Researcher: A tryptophan sits in a loop at this site on the AraC-type arabinose-binding/dimerisation domain-containing protein from Candidatus Roizmanbacteria.

The target sequence is MKLLIKKSEIKRIQEHPGSTFHEYNLPFQNVSVGVSEISGRYPHSGFDVDQEVEQVWYIEQGKGRVWLLNSFYELSEGDMVLIPKGEKYWIEGTNLKLVVVSSPPWFPKQHTHISK

The starting 94-residue minibinder is MKPVEEMTVEEAVEALEASGEEIYDAIYDKMKSEGGYEALPKAEDAKSVDEAIEILQEAFKAALEDEDEDYDEETQEEIDEALAYYAAFLVKSR

Predicted structure:
């Protein structure tokens, strides 16, 4: 069983010009962990929804705001936000670096993008 | 097609955004998939913009087939053109 992943081994995904995701593929059973780097708005337009996965976003760097539950929540370094499953969200900010913890482990099929 | 290989990162991003919200959302949706997450790093590491274009266009079409989806010819041409801009962005920003 792999217990350590080095930064040089992670999978980097450029999701769109202002959003990079770093996937830490350890064999987690109950959670997944990644690092998201965002400059601007994510998603670019509209909303994302995770139907089966809840997430926490720890703001490791930068500042911004998340739209969630018809409200804005200001985000700064050291803050943590819960993203409930089934809820529409988007985030914007400057030099945002998020540690994303998901439960159960994130998988693409449960994720939905909603055009505005 | 105009030589996408000659575009700067800024030109490619501007062209991608100018493709319109519908086209951009379609690309985002299909690339946010298991196949897309495999294709994006490969396109970024491609030896040329042309190679990256092929990788992204093939991945998009595979995602359509997996979901039994189809676009009309004109819309698919717009998507393929936007994927070329996206590929140029990936290669030139690495």
């Amino acid at each position: 069983m792999k217990l350590l992943i080095k930064k040089s081994e992670i999978k980097r995904i450029q999701e769109h010009p202002g959003s990079t995701f770093h996937e830490y593929n350890l064999p987690f059973q109950n959670v997944s962990v990644g690092v998201s780097e965002i400059s601007g708005r994510y998603p670019h337009s509209g909303f994302d929804v995770d139907q089966e996965v809840e997430q926490v976003w720890y703001i490791e760097q930068g500042k911004g705001r998340v739209w969630l539950l018809n409200s804005f929540y200001e985000l700064s370094e050291g803050d943590m936000v819960l993203i409930p499953k089934g809820e529409k969200y988007w985030i914007e900010g400057t030099n945002l670096k998020l540690v994303v913890v998901s439960s159960p482990p994130w998988f693409p099929k449960q994720h939905t993008h909603i055009s505005k | 097609m105009k030589p996408v290989e000659e575009m700067t990162v800024e030109e490619a991003v501007e062209a991608l955004e100018a493709s319109g919200e519908e086209i951009y959302d379609a690309i985002y949706d299909k690339m946010k998939s298991e196949g897309g997450y495999e294709a994006l790093p490969k396109a970024e590491d491609a030896k040329s913009v042309d190679e990256a274009i092929e990788i992204l266009q093939e991945a998009f079409k595979a995602a359509l087939e997996d979901e039994d989806e189809d676009y009309d010819e004109e819309t698919q041409e717009e998507i393929d053109e936007a994927l070329a801009y996206y590929a140029a962005f990936l290669v030139k920003s690495r």

What is the evidence on its variants?

Modeller: Every structure and every effect on binding is computed, not measured.

Researcher: Binder Glu34, in helix 3, grazes target Pro108. Is E34D predicted to favour binding or disfavour it?

Modeller: Neither, it seems. Asp34 packs against Pro108 and keeps the charge, but the parent sequence stays unchanged.

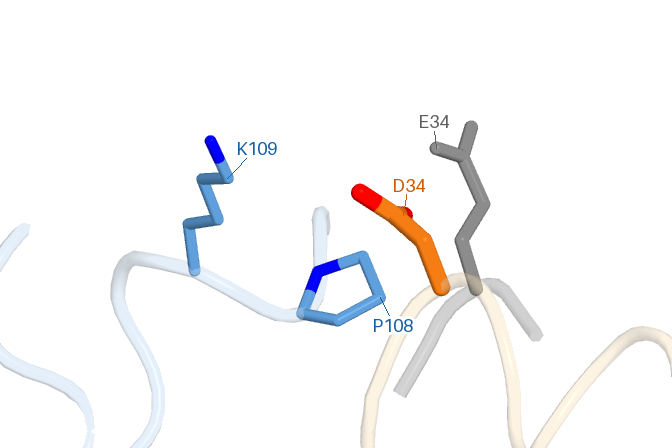
E34D near target Pro108 and Lys109, with the old side chain gray, the new one orange and target residues blue. Throughout, dashed lines are the polar contacts of just the one model drawn; the text counts only contacts that most of the models share.

Researcher: Binder Glu69, in a loop, has no steady target contact. Is predicted binding stronger or weaker with E69A?

Modeller: About equal. Ala69 makes no steady contact either, which probably explains it. The substitution is dropped.

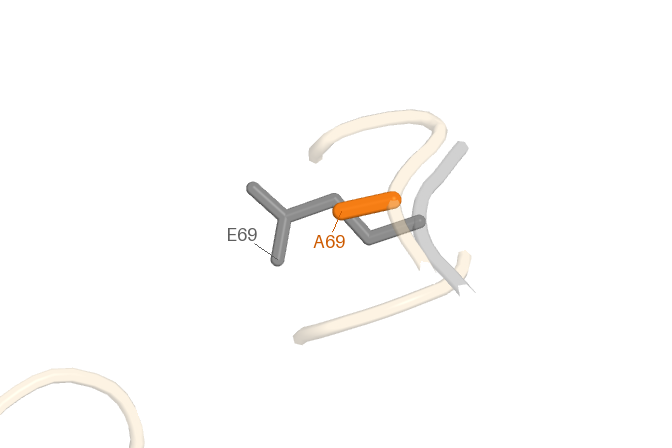
E69A, with no target residue close enough to draw.

Researcher: Binder Glu21, in helix 2, rests on target Ser45 and Lys116. Which way would E21S move modelled binding?

Modeller: Probably nowhere. The shorter serine hardly reaches either residue, suggesting those contacts contribute little. Glu21 stays.

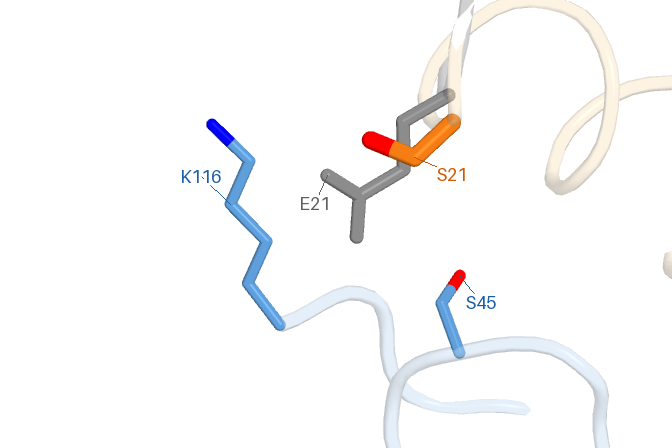
E21S beside target Ser45 and Lys116.

Researcher: Binder Val13, in helix 1, leans on target Pro17. How does V13N change predicted binding?

Modeller: It leaves it about as is. Asparagine still meets Pro17, so this spot apparently tolerates a polar group. Val13 stays.

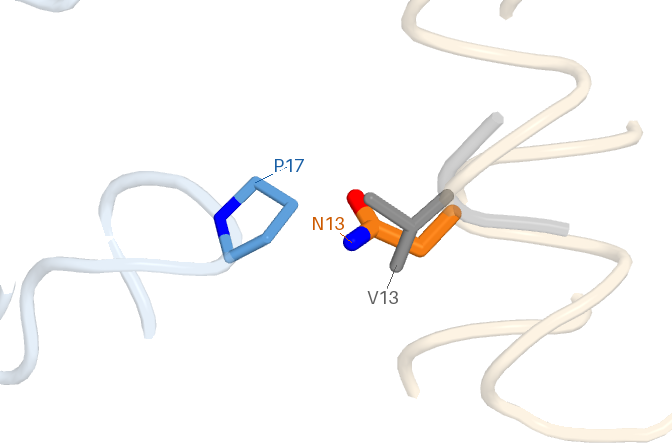
V13N beside target Pro17.

Researcher: Binder Ser33, in a loop, brushes target Pro108, and Leu40, in helix 3, contacts target Ile13. Do S33T and L40I together favour predicted binding?

Modeller: They favour it, and both enter the parent sequence. Each new residue touches the same partner as before, so the contacts don't explain the gain, and neither can be credited alone.

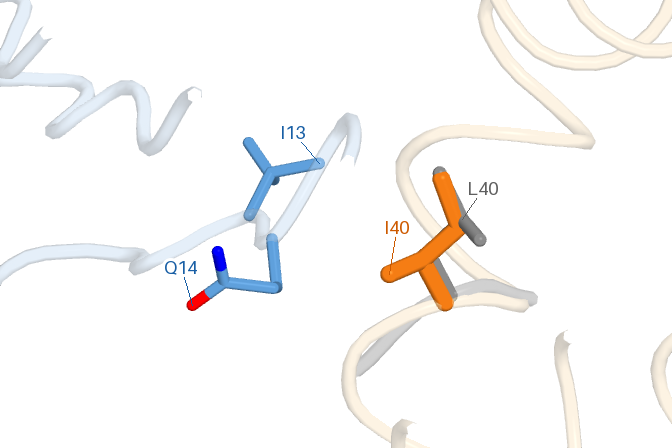
L40I beside target Ile13 and Gln14.

Researcher: Binder Phe89, in helix 5, lies against target Gln14 and Pro17. Stronger or weaker with F89A?

Modeller: Much weaker, in the prediction, with no reliable bound arrangement. Alanine probably cannot replace the ring's broad nonpolar surface. Phe89 stays.

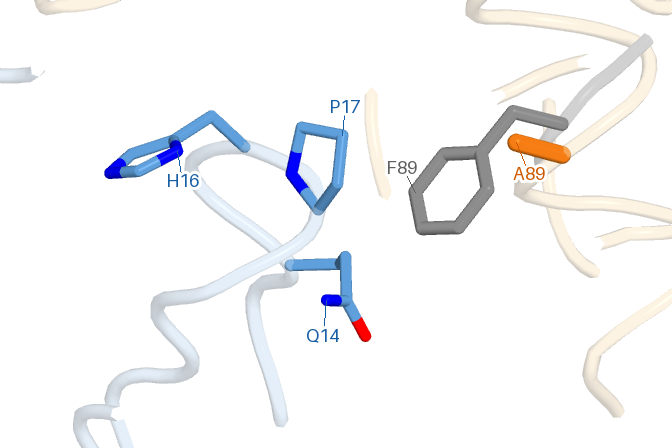
F89A with target Gln14, His16 and Pro17.

Researcher: The binder's loop residue Lys32 forms a salt bridge with target Glu15, hydrogen-bonds to Tyr42 and lies against Trp106 and His111. Binder Glu34 grazes target Pro108. Where would K32N with E34Q move modelled binding?

Modeller: Sharply downward, so neither is kept. The complex cannot be placed with confidence. Losing lysine's reach and charge is a plausible cause, but the pair doesn't isolate it.

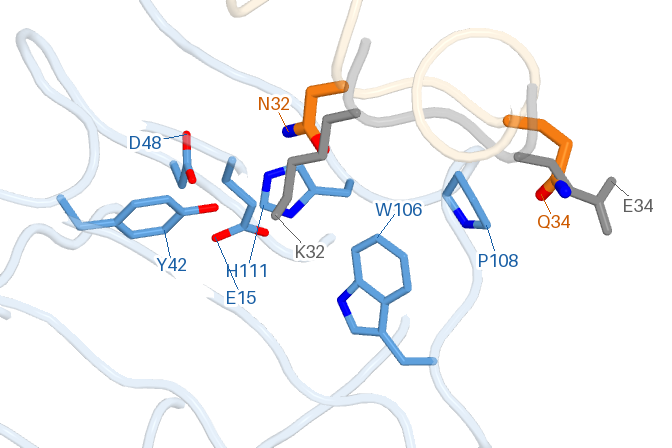
K32N and E34Q with target Glu15, Tyr42, Asp48, Trp106, Pro108 and His111.

Researcher: With binder Lys32 making those same contacts, what does K32Y alone do to predicted binding?

Modeller: It erodes it. Tyrosine hydrogen-bonds to target Glu15 and packs on it and His111, but loses Tyr42 and Trp106. A neutral ring cannot form a salt bridge, which likely matters. Lys32 stays.

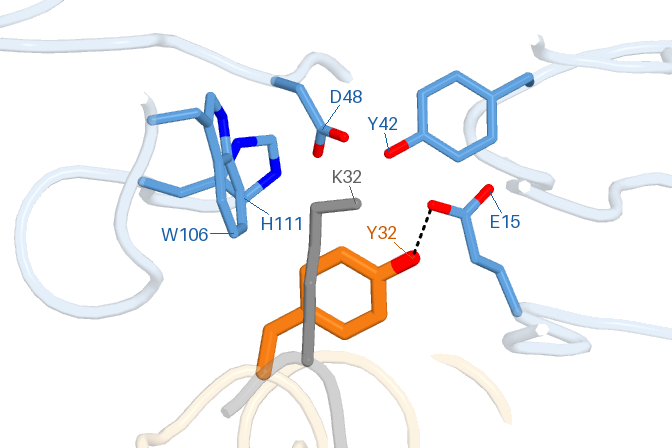
K32Y among target Glu15, Tyr42, Asp48, Trp106 and His111.

Researcher: Binder Tyr28, in helix 2, hydrogen-bonds to target Tyr42 and Asp48 and packs against them, Pro43 and His113. Is Y28Q expected to favour binding?

Modeller: It disfavours it. Glutamine only skims target Pro43, His44, Ser45 and His113, while binder Lys32 trades target Glu15 for Asp48 and leaves Trp106. The ring probably both fills the space and positions the hydroxyl. Tyr28 stays.

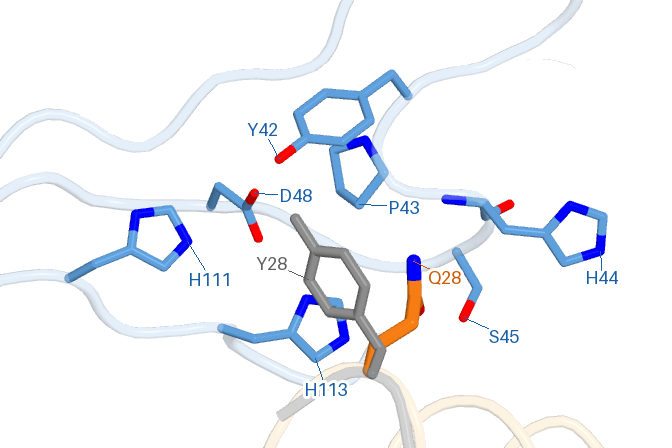
Y28Q with target Tyr42, Pro43, Asp48 and His113.

Researcher: Binder Glu44, in helix 3, forms a salt bridge with target Arg12. Is the E44K variant predicted to bind more strongly or weakly?

Modeller: More strongly, and Lys44 joins the parent sequence. It pairs with target Glu15, while binder Lys32 switches from Glu15 to target Asp48. Binder Met31 gains a backbone hydrogen bond to target Gln14, though binder Tyr37 loses its bond to Glu15. Giving each of these acids its own lysine may be the benefit.

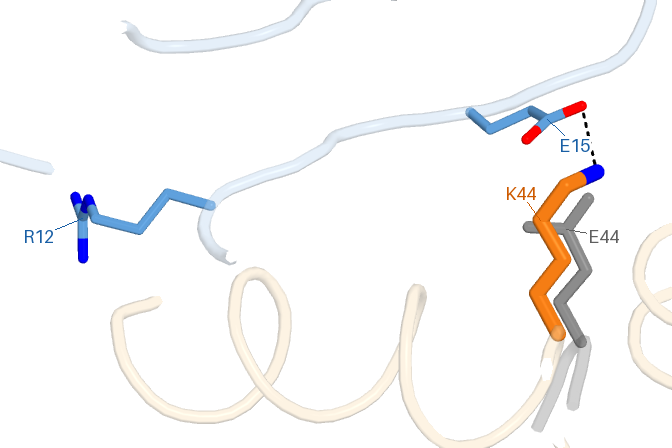
E44K with target Arg12 and Glu15.

Researcher: Binder Tyr28 keeps its contacts and now also touches target His16. Which direction would Y28E take predicted binding?

Modeller: Downward, most likely. Glutamate touches target His16 and Pro43 and bonds to the His44 backbone, but loses Tyr42 and Asp48. Binder Asp25 also loses its hydrogen bonds to target His113 and Ser115. As with glutamine, the missing ring is a likely cause, and Asp48 may repel the added charge. Tyr28 stays.

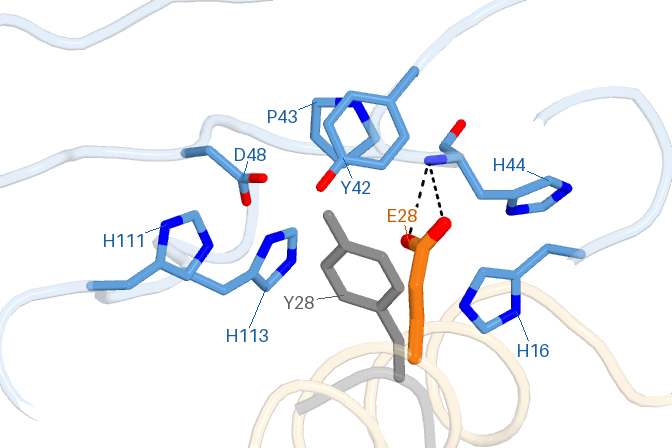
Y28E with target His16, Tyr42, Pro43, His44 and Asp48.

Researcher: Binder Tyr37, in helix 3, nestles against target Arg12, Ile13, Gln14, Phe21 and Trp106. How does Y37W change modelled binding?

Modeller: It erodes it badly and is dropped. Tryptophan reaches target Glu23 and Pro108 but leaves Arg12 and Ile13. Binder Met31, Lys32 and Glu34 lose polar links to target Gln14, His111 and Arg12, respectively. The larger ring seems to unsettle its neighbours.

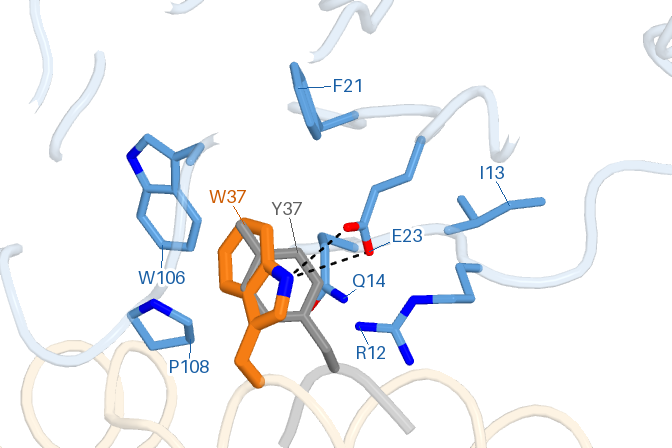
Y37W among target Arg12, Ile13, Gln14, Phe21, Glu23 and Trp106.

Researcher: Binder Glu34 now has a salt bridge to target Arg12 and rests on Pro108. Does E34D favour or disfavour predicted binding in this setting?

Modeller: It favours it greatly and enters the parent sequence. Asp34 keeps both contacts, and binder Glu38 gains a salt bridge to Arg12, although hydrogen bonds to target Ser45 and His16 disappear elsewhere. Perhaps the shorter acid lets Glu38 share the arginine. The same substitution was neutral earlier, so its value appears to depend on the intervening changes.

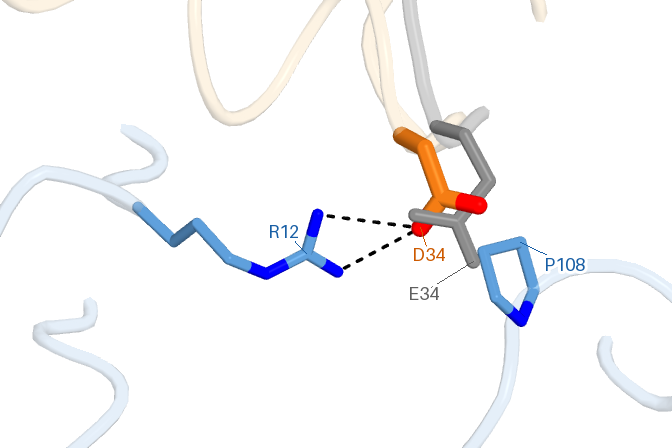
E34D beside target Arg12 and Pro108.

Researcher: Binder Gly36, in helix 3, lightly touches target Ile13 and Gln14. Stronger or weaker with G36V?

Modeller: Far weaker, by prediction, with no dependable placement of the binder. A branched side chain may obstruct the close approach or strain the binder's backbone. Gly36 stays.

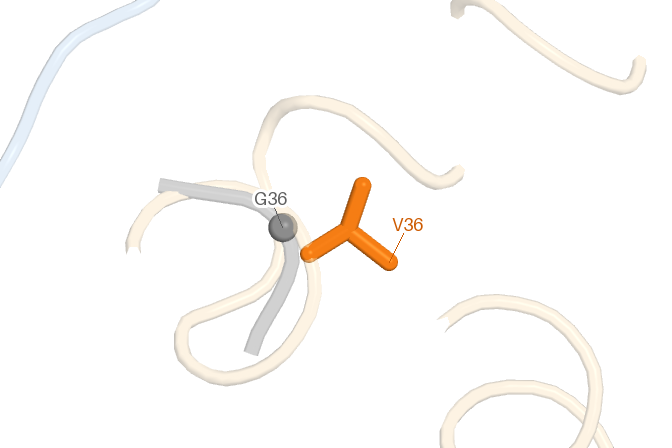
G36V laid onto the parent sequence's pose, with no target residue close enough to draw.

Researcher: Binder Lys32 now pairs with target Asp48, hydrogen-bonds to Tyr42 and His111, and lies against Trp106 and His111. Where would K32G send modelled binding?

Modeller: Steeply downward. Glycine merely brushes target Gln14 and Pro108. Removing both the charged tip and the hydrocarbon stem probably leaves this site unfilled. Lys32 stays.

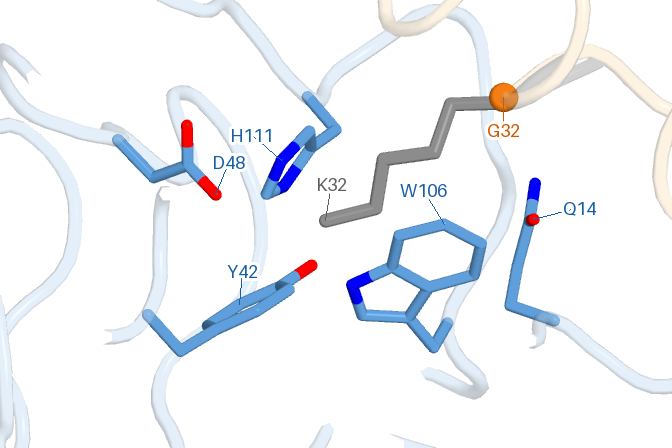
K32G with target Gln14, Tyr42, Asp48, Trp106 and His111.

Researcher: Binder Tyr37 keeps its packing and has a backbone hydrogen bond with target Ile13. What does Y37L do to predicted binding?

Modeller: It erodes it severely. Leucine retains that bond and touches target Arg12, Gln14 and Trp106, but loses packing on Ile13 and Phe21. As with tryptophan, binder Met31 loses its bond to Gln14. Tyrosine's particular size and shape seem to suit this spot, and it stays.

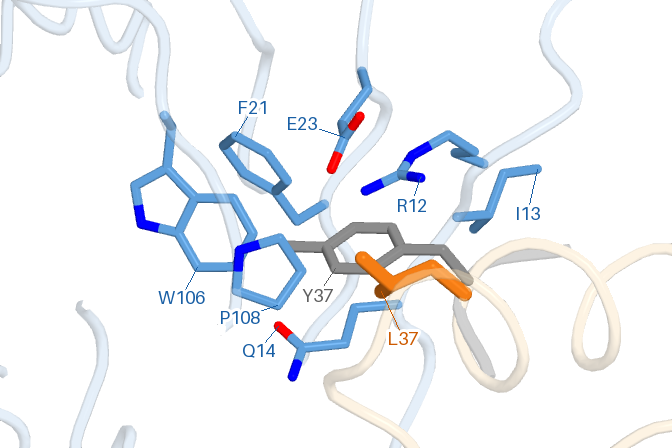
Y37L among target Arg12, Ile13, Gln14, Phe21 and Trp106.

Researcher: With binder Lys32 paired to target Asp48 instead of Glu15, is K32Y predicted to favour binding or disfavour it?

Modeller: It disfavours it heavily, and Lys32 stays. Tyrosine keeps the bond to target Tyr42 and the packing on Trp106 and His111, but loses the Asp48 salt bridge and the His111 hydrogen bond. Binder Asp34 also lets go of target Arg12. Packing apparently cannot replace the positive charge.

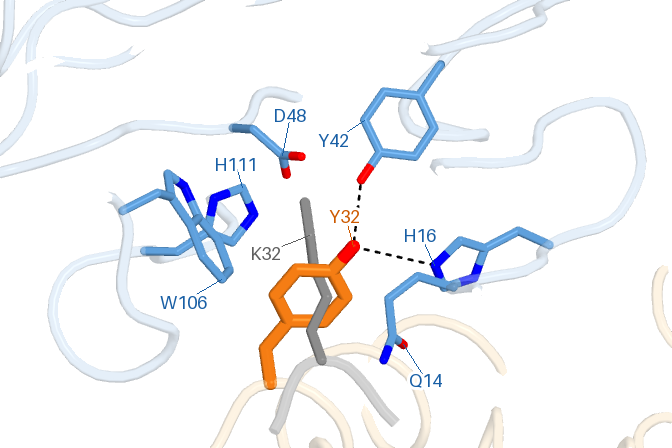
K32Y among target Tyr42, Asp48, Trp106 and His111.

Researcher: Which design comes out best?

Modeller: The one carrying S33T, L40I, E44K and E34D. It has a confidently modelled interface and is predicted to bind far better than the start.

Its sequence is MKPVEEMTVEEAVEALEASGEEIYDAIYDKMKTDGGYEAIPKAKDAKSVDEAIEILQEAFKAALEDEDEDYDEETQEEIDEALAYYAAFLVKSR

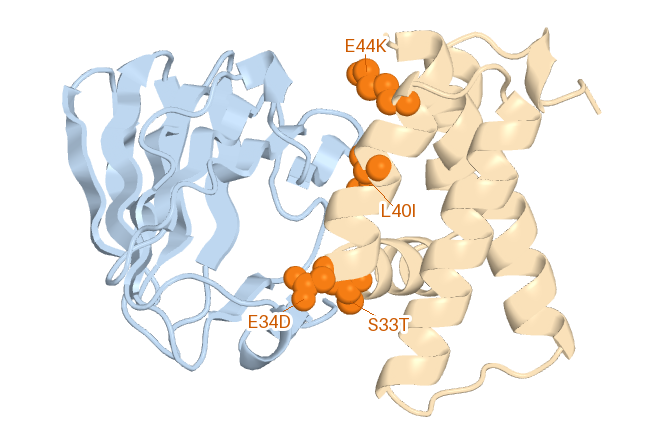
The final complex, with the target pale blue, the binder pale orange and side chains that differ from the start as orange spheres.

Researcher: What does this target want from a binder?

Modeller: The predictions favour a tyrosine at binder position 28, bonding to target Tyr42 and Asp48, and a lysine at 32, reaching past target Trp106 to Asp48. They favour another tyrosine at 37, against target Ile13, Phe21 and Trp106, and a phenylalanine at 89 over target Pro17.

Around these, they favour matched charges: binder Lys44 for target Glu15, with binder Asp34 and Glu38 for target Arg12. Binder Thr33 and Ile40 are supported only as a pair, while positions 13, 21 and 69 tolerate the substitutions tried.

They argue against removing the rings at binder positions 28 and 89, swapping Tyr37 for a larger or smaller residue, giving up the long, positive side chain at 32, or adding bulk at Gly36.